Researcher: The surface this minibinder covers on NudE, the ADP compounds hydrolase of Escherichia coli, is made largely of loops, with hydrophobic side chains set among charged ones.

The target sequence is: MSKSLQKPTILNVETVARSRLFTVESVDLEFSNGVRRVYERMRPTNREAVMIVPIVDDHLILIREYAVGTESYELGFSKGLIDPGESVYEAANRELKEEVGFGANDLTFLKKLSMAPSYFSSKMNIVVAQDLYPESLEGDEPEPLPQVRWPLAHMMDLLEDPDFNEARNVSALFLVREWLKGQGRV

The 69-residue starting binder is: MTNEEKVDRIFEILQILGGASMEQGQYIDPDDPDFTAETRKKLERLRRTATGEDRELAEEALALLDAFQ

Structure prediction before any mutation:
């Protein structure tokens, strides 16, 4: 028996719905055992995203941003898409300047996450930003993004904040806490 | 092509190039006075690093935007 899984064969891909932001595809698969199924997905993209966890003076910097899907303001870390040709670090620094008004001299990659791999190809790159310096770039957000400074000594109390809910933000919190523990800083 | 058809094609191109996606979650209404200028900025940014078919798509979308009445 093979030690590795065999990917199914894609027999057909068809667009079944399209709006200005969303393209839904059906995907006809044949698995290696001959079973056929139809799946639906959002059209894959080659663009990845970055989430920036800024640390200054033993505090995290978070933002508040409206999420139309939940009709609420979420507390979370700055994030954005990586432009074609940008490195993860270039994108992290650019987004940090656009959303938080800081650049960083020290950028550390922690982990790449998938969001919802059964139907969405997006990947999120978690980056810690340290040694911050003031520098702003114009962003495209419709309103200002209020900032929240949260002490590292109580960073896990974020899990009890009713506005801190998004799975990638929670994952980043744990990744950063474990990374800081490895450094003796929490 | 009607303006509506031009807009539809521009958004199709933006989705292909990653300039309009559910992850960004918002767009400027085509009837908004900011639409043309902001969409041009986005397309020019995408064109700057695009090659091959992607560059041709960015140039097509810019041409459609220039023809907008």
């Amino acid at each position: 028996m093979s030690k590795s899984l065999q990917k199914p064969t894609i027999l057909n891909v068809e667009t079944v719905a399209r709006s200005r932001l969303f393209t839904v595809e059906s995907v006809d698969l044949e698995f290696s055992n001959g079973v056929r199924r139809v799946y639906e997905r959002m059209r894959p993209t080659n663009r990845e995203a970055v989430m920036i966890v800024p640390i200054v003076d033993d505090h995290l910097i978070l933002i508040r941003e409206y999420a139309v899907g939940t009709e609420s303001y979420e507390l979370g870390f700055s994030k954005g898409l990586i432009d074609p040709g940008e490195s993860v670090y270039e994108a992290a620094n650019r987004e940090l300047k656009e959303e938080v008004g800081f650049g960083a001299n020290d950028l550390t990659f922690l982990k790449k996450l998938s969001m919802a791999p059964s139907y969405f190809s997006s990947k999120m790159n978690i980056v810690v930003a340290q040694d911050l310096y003031p520098e702003s770039l114009e962003g495209d957000e419709p309103e200002p993004l209020p900032q929240v400074r949260w002490p590292l000594a109580h960073m896990m109390d974020l899990l009890e904040d009713p506005d801190f809910n998004e799975a990638r933000n929670v994952s980043a919190l744990f990744l950063v806490r474990e990374w800081l523990k490895g450094q003796g800083r929490v | 092509m009607t303006n509506e058809e031009k807009v539809d094609r521009i958004f199709e191109i933006l989705q292909i190039l990653g300039g309009a996606s559910m992850e960004q979650g918002q767009y400027i209404d085509p009837d908004d006075p900011d639409f043309t200028a902001e969409t041009r900025k986005k397309l020019e940014r995408l064109r700057r690093t695009a090659t091959g078919e992607d560059r041709e798509l960015a140039e097509e979308a810019l041409a459609l935007l220039d023809a907008f009445q």

How should I read its mutations?

Modeller: Every structure and binding effect here is a prediction, presumably a sensible guess, and none is a measurement. Each candidate is made from the best design so far, the template, and compared with it.

Researcher: Take S21N and Q24K, in the loop after the binder's first helix. S21 grazes target L21 and L81, and Q24 rests on L81.

Modeller: The pair is computed to be favorable and becomes the template. N21 stays peripheral, but K24 forms salt bridges with target E65, E99 and E141 and a hydrogen bond to the K79 backbone. A positive charge among these acids probably helps, though neither mutation is isolated.

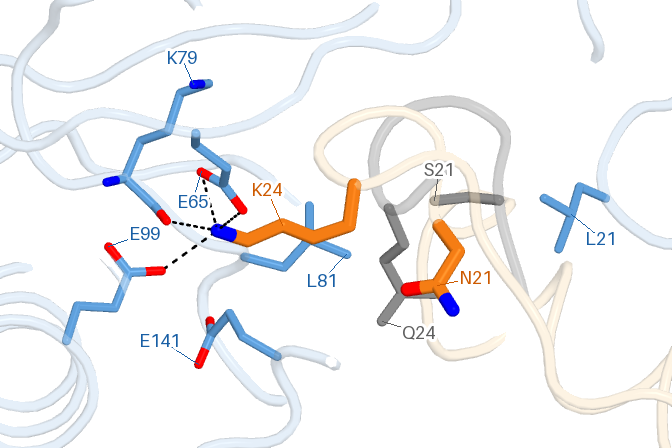
Q24K and S21N, with old side chains gray, new ones orange, and target residues including E65, K79, E99 and E141 blue. Each close-up shows one of several predicted models, with close polar atoms joined by dashes; the description keeps to bonds found in a majority of the models.

Researcher: What about I16V, Q26K and T49S? I16 brushes target R43 and T45, Q26 brushes target L21 and D140, and T49 hydrogen-bonds to the target's P84 backbone.

Modeller: This is computed to be slightly unfavorable, so the template stays. K26 pairs with target D140 and E141, but S49 loses the hydrogen bond and the packing on target G85, which may outweigh that gain.

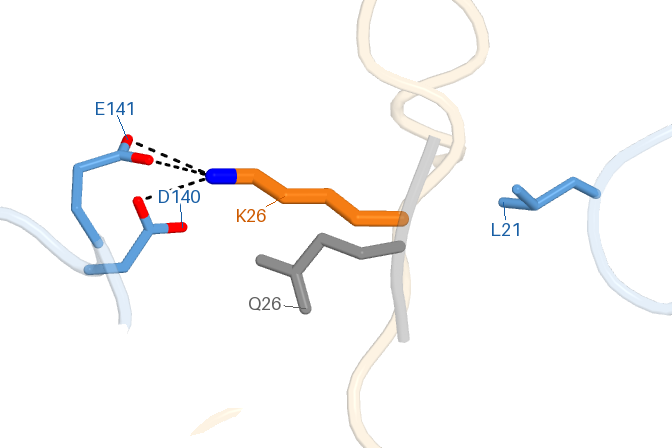
Q26K beside target L21, D140 and E141.

Researcher: And N21S with Q26E? In the binder's loop, N21 skims target L81, and Q26 skims target L21 and D140.

Modeller: Together they are computed to be unfavorable. S21 gains a hydrogen bond to the target's L21 backbone, but E26 brings a negative charge near target D140, a plausible source of repulsion.

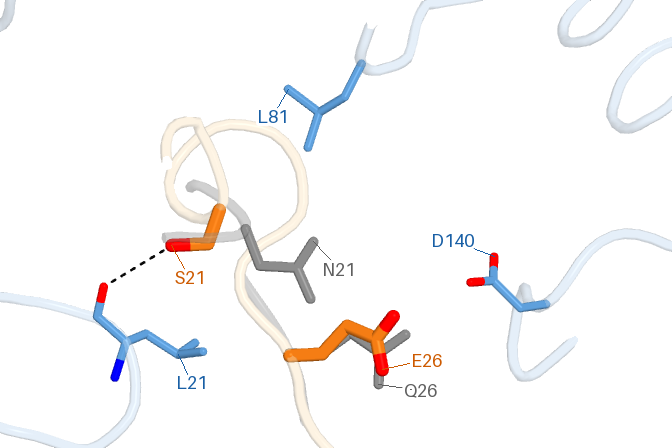
N21S and Q26E with target L21, L81 and D140.

Researcher: Consider G25I and R45N. G25 hardly contacts target L21. R45, in helix 2, bridges to target D83 and E98, close to the target's R47 and R94.

Modeller: The effect is computed to be strongly unfavorable, and the binder cannot be placed reliably, so there are no new contacts to read. Asparagine gives up the charge, and isoleucine may strain a loop that glycine lets bend.

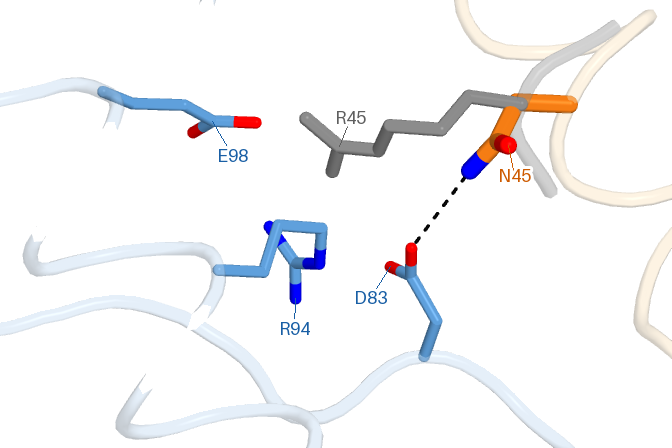
R45N with target D83, R94 and E98.

Researcher: How do L17D and G19N fare? The backbone of L17, in helix 1, hydrogen-bonds to target R47, and G19 grazes target T45.

Modeller: They are computed to be unfavorable. D17 adds a salt bridge to target R47 and N19 makes only light contact, while binder D8 and K24 lose their bridges to target R20 and E99, respectively. The local gain may not repay those losses.

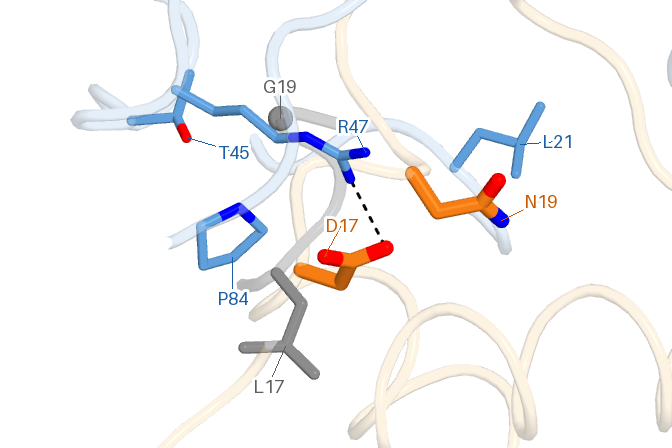
L17D and G19N among target L21, T45, R47 and P84.

Researcher: What of V7I and L46I? V7, in helix 1, just reaches target R20, and L46, in helix 2, lies against target D83 and P84.

Modeller: This candidate is computed to be favorable, and both mutations carry forward. The isoleucines keep the same partners, while target R20 gains packing from binder P30 and loses its bridge to binder D8. These contacts don't clearly explain the improvement.

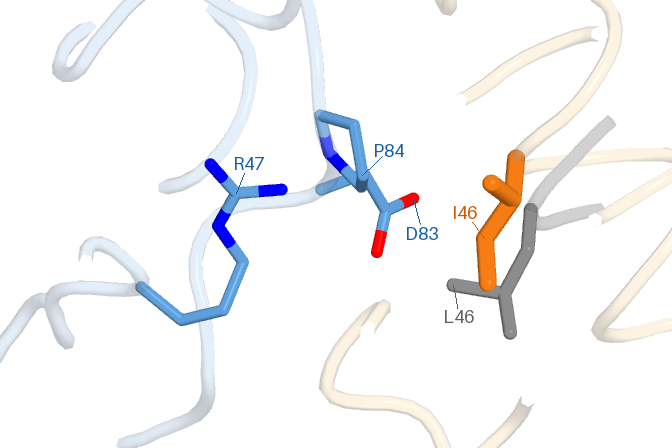
L46I beside target R47, D83 and P84.

Researcher: Now K24Q, Q26E and T39I. K24 bridges to target E65 and E99, Q26 skims target L21, D140 and P142, and T39 has no stable partner.

Modeller: The set is computed to be unfavorable. Q24 settles on target L81 without the salt bridges, E26 again sits near target D140, and I39 stays unengaged. Poorer charge matching with this acidic region is the likely cause.

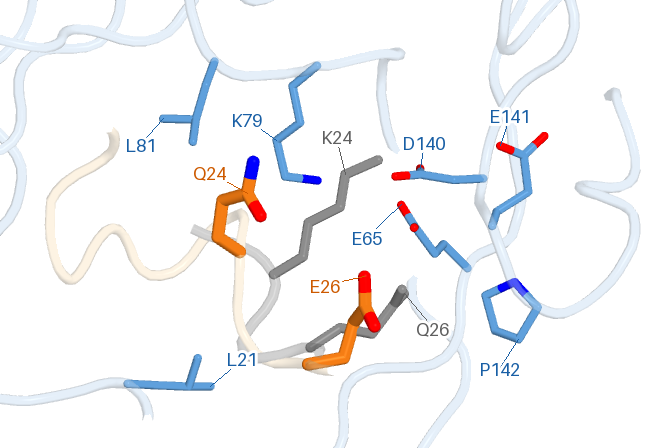
K24Q and Q26E with target E65, L81, D140 and their neighbors.

Researcher: What happens with L17Q, E38L and R45N? L17 rests on target P84, E38 lies near the similarly charged target E138, and R45 pairs with target D83 and E98.

Modeller: That combination is computed to be unfavorable. Q17 makes a backbone hydrogen bond to target R47, while L38 and N45 have no lasting contacts. Relieving a repulsion apparently cannot make up for the lost packing and salt bridges.

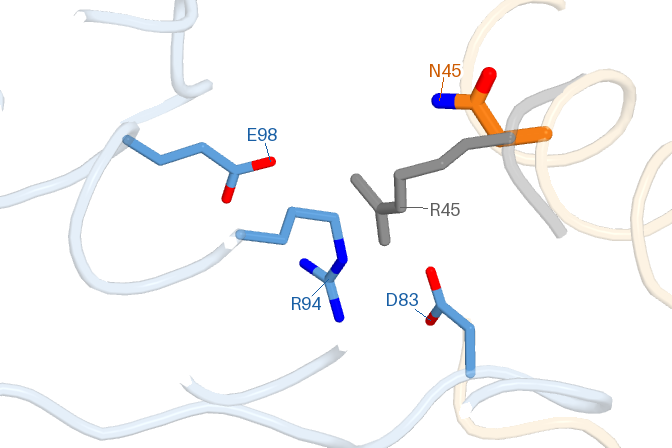
R45N shown with target D83, R94 and E98.

Researcher: And R55Y with L64A, in helix 3? Neither original residue consistently touches the target.

Modeller: They are computed to be probably unfavorable. The replacements don't engage it either, yet binder L17 leaves target P84 and binder K42 loses its bridge to target D140. Any effect seems indirect, perhaps through altered helix packing.

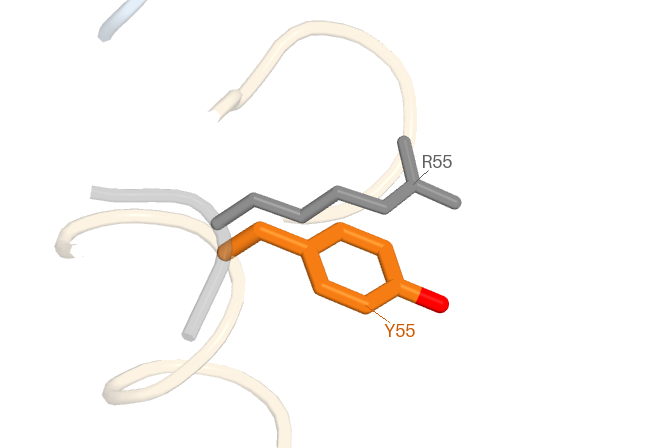
R55Y, with no target residue near enough to draw.

Researcher: Take A20I, E38R and A50F. A20 grazes target L21, E38 sits near target E138, and A50 shares a backbone hydrogen bond with target P84.

Modeller: The result is computed to be unfavorable, although I20 packs against target L21 and R38 bridges to target D140. F50 leans on target P84 without the hydrogen bond, so its bulk may hold the backbones apart.

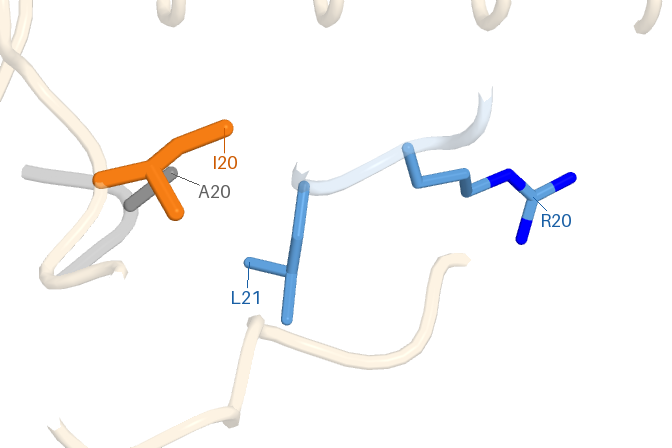
A20I beside target R20 and L21.

Researcher: What about Q15Y, G25Y and I46R? Q15, in helix 1, hydrogen-bonds to target T23 and R43 and the S19 and R20 backbones. G25 skims target L21, and I46 covers target D83 and P84.

Modeller: With some doubt, this is computed to be unfavorable. Y25 reaches target F22 and F120, which binder M22 leaves, and R46 bridges to target D83. Y15 engages only target R43, so losing the glutamine's hydrogen-bond network may be the cost.

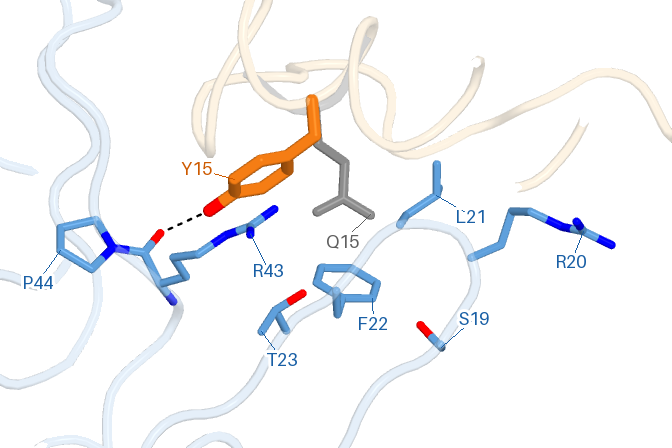
Q15Y with target S19, R20, T23, R43 and nearby residues.

Researcher: And A20S with A50I? The alanines have, respectively, a light touch on target L21 and a backbone bond to target P84.

Modeller: These are computed to be unfavorable. S20 lies against target L21 and I50 against target P84, but the backbone bond disappears again, supporting the idea that binder position 50 needs a small side chain.

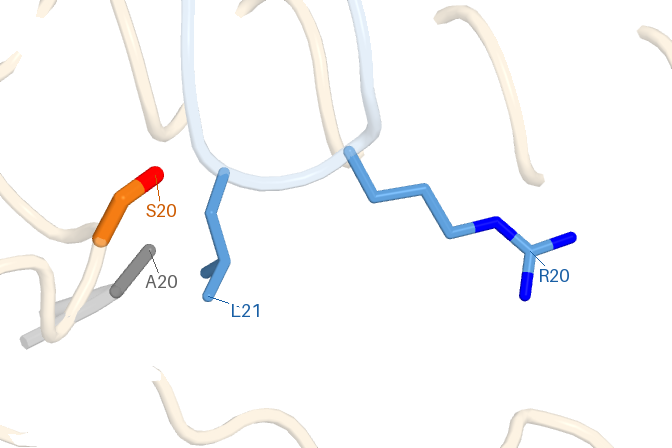
A20S next to target R20 and L21.

Researcher: Consider M22P and E23M in the binder's loop. M22 lies on target F22 and F120. E23 nestles against target A49 and L81, hydrogen-bonds to S122 and bridges to R168.

Modeller: This pair is computed to be highly unfavorable. P22 still finds target L21 and F22, but M23 holds nothing steadily. Methionine cannot replace a carboxylate's polar bonds, making E23M the likelier culprit.

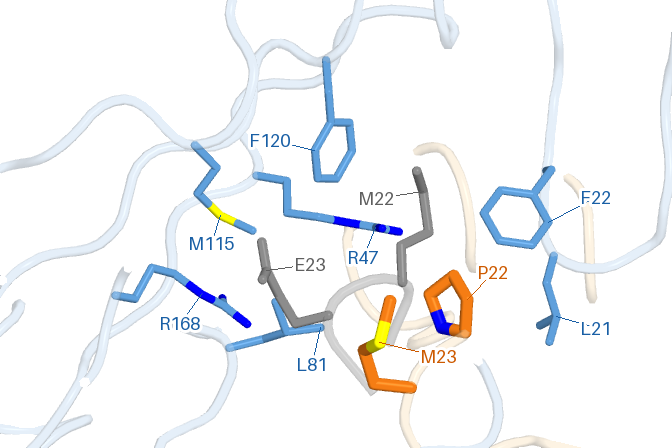
M22P and E23M among target residues including L21, F22, F120 and R168.

Researcher: How about E23W and R45Y? E23 engages target S122 and R168, and R45 engages target D83 and E98.

Modeller: They are computed to be unfavorable by a wide margin, with no trustworthy placement of the binder. Both swap a matched charge for a bulky aromatic, plausibly removing anchors from the loop and helix 2 at once.

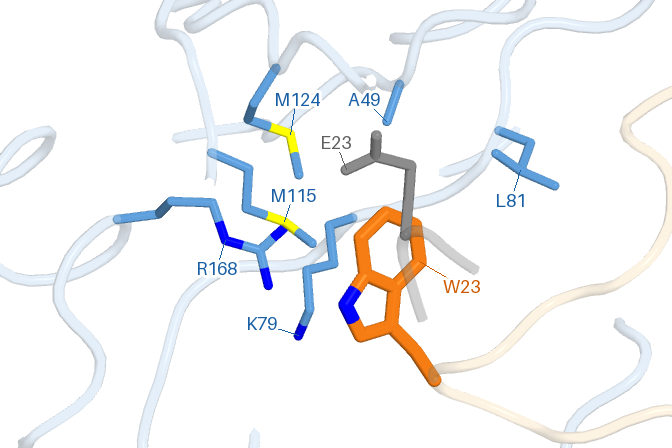
E23W near target A49, L81 and R168, with the old binder laid onto the new pose.

Researcher: What do E38M and D54Y do? E38 is near target E138, while D54, in helix 3, bridges to target R47 and touches P84.

Modeller: They are computed to be about neutral, so the template stays. M38 contacts target D140, and Y54 keeps target P84 but loses the bridge. Removing a repulsion and an attraction together may roughly cancel.

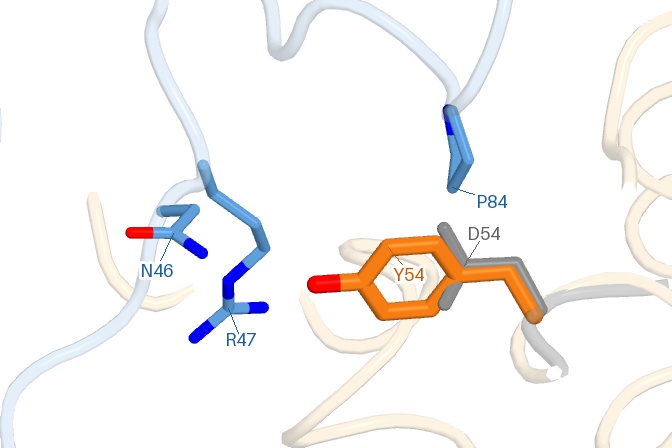
D54Y with target N46, R47 and P84.

Researcher: And F11E with T49L? F11 lies along target R20, and T49 bonds to the target's P84 backbone while touching G85.

Modeller: The change is computed to be very unfavorable. E11 adds a salt bridge to target R20 and L49 meets target G85 and E86, but leucine has no hydroxyl for the hydrogen bond. Binder Q15 and Y27 also lose their packing on target L21, so both regions may contribute.

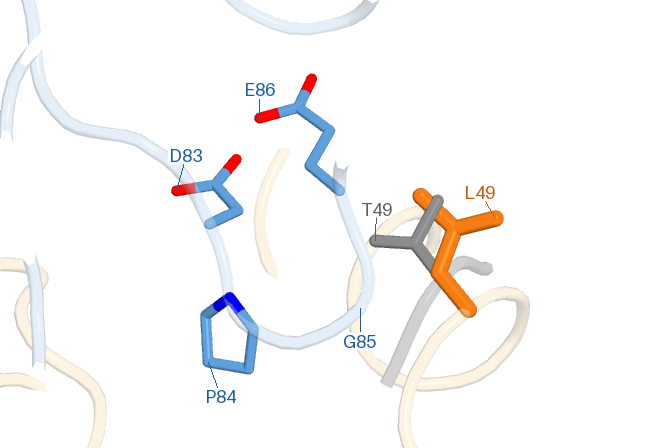
T49L beside target D83, P84, G85 and E86.

Researcher: Take N21A, Q26E and K42R. N21 brushes target L21 and L81, Q26 brushes target L21, D140 and P142, and K42 bridges to target D140.

Modeller: This is computed to be unfavorable, though not with certainty. A21 contacts target F120 and R42 preserves the bridge. E26 once more puts an acid beside target D140, the recurring suspect.

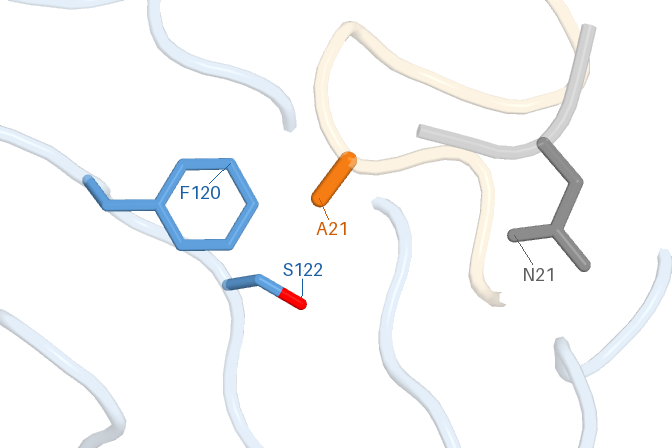
N21A near target F120 and S122, with the old binder superimposed on the new pose.

Researcher: What about A20V, M22P and Q26K? A20 grazes target L21, M22 covers target F22 and F120, and Q26 skims target L21, D140 and P142.

Modeller: The trio is computed to be favorable and becomes the template. V20 packs against target L21, P22 keeps target F22, and K26 bridges to target D140. Added packing and charge matching probably help, and proline may stiffen the loop. Its acceptance here also points toward E23M as the earlier problem.

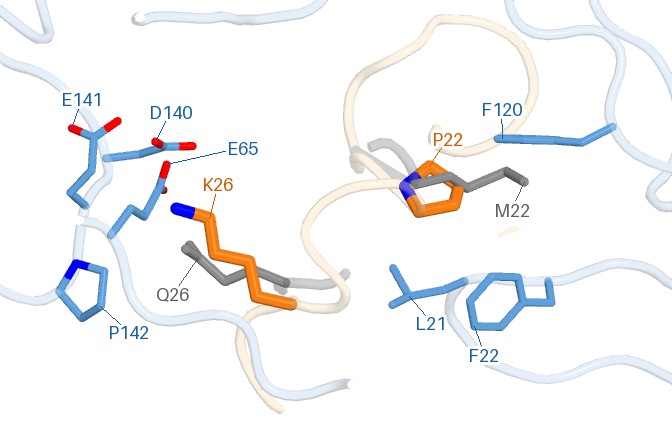
M22P and Q26K with target F22, F120, D140 and surrounding residues.

Researcher: And L17W with K26W? L17 rests on target P84, and K26 pairs with target D140.

Modeller: These are computed to be strongly unfavorable. W17 stays on target P84, but W26 trades the salt bridge for packing on target R20 and L21. Binder E23 loses target M115 and F120 and lies near the acidic E166, suggesting that the large rings displace the loop.

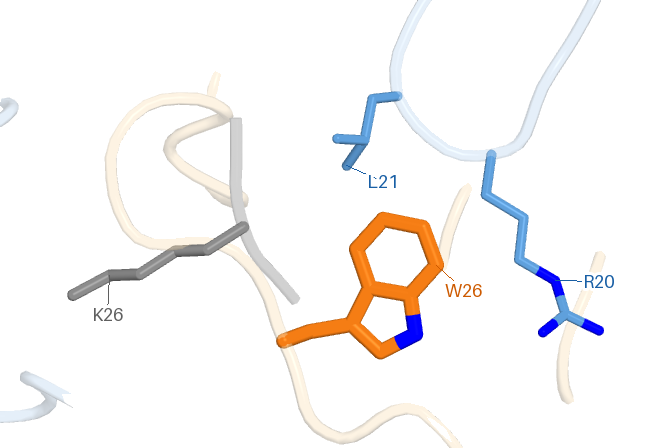
K26W near target R20 and L21, with the old binder overlaid on the new pose.

Researcher: Which design comes out best overall?

Modeller: The template carrying V7I, A20V, S21N, M22P, Q24K, Q26K and L46I. It is computed to be far more favorable than the start, with moderate confidence in its predicted interface.

Its sequence is: MTNEEKIDRIFEILQILGGVNPEKGKYIDPDDPDFTAETRKKLERIRRTATGEDRELAEEALALLDAFQ

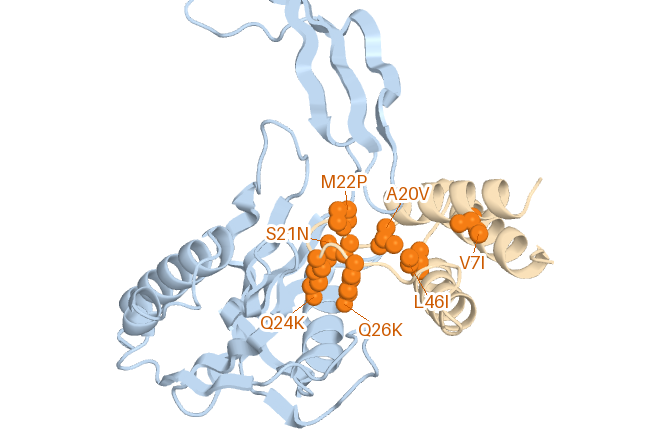
The whole final complex, with the target pale blue, the binder pale orange, and side chains that differ from the start as orange spheres.

Researcher: So what does this target want from a binder?

Modeller: The predictions favor a loop with matched charges, although mutations come in groups, so individual roles are inferred. That means glutamate at binder position 23 for target S122 and R168, lysine at 24 for target E65 and E99, and lysine at 26 for target D140. Compact hydrophobic residues, V20 and P22, cover target L21 and F22.

In helix 1, they favor F11 against target R20, the Q15 amide bonding to target S19, R20 and T23, and L17 on target P84. Further along, binder R45 supplies a positive charge for target D83 and E98. Binder I46, T49 and A50 hold target P84 through packing, a hydroxyl and a close backbone approach, respectively.

The predictions argue against an acid at binder position 26, removing the charges at 23, 24 or 45, replacing T49, or adding bulk at 25 or 50. They also suggest that a new salt bridge seldom pays when established hydrogen bonds are lost along with it.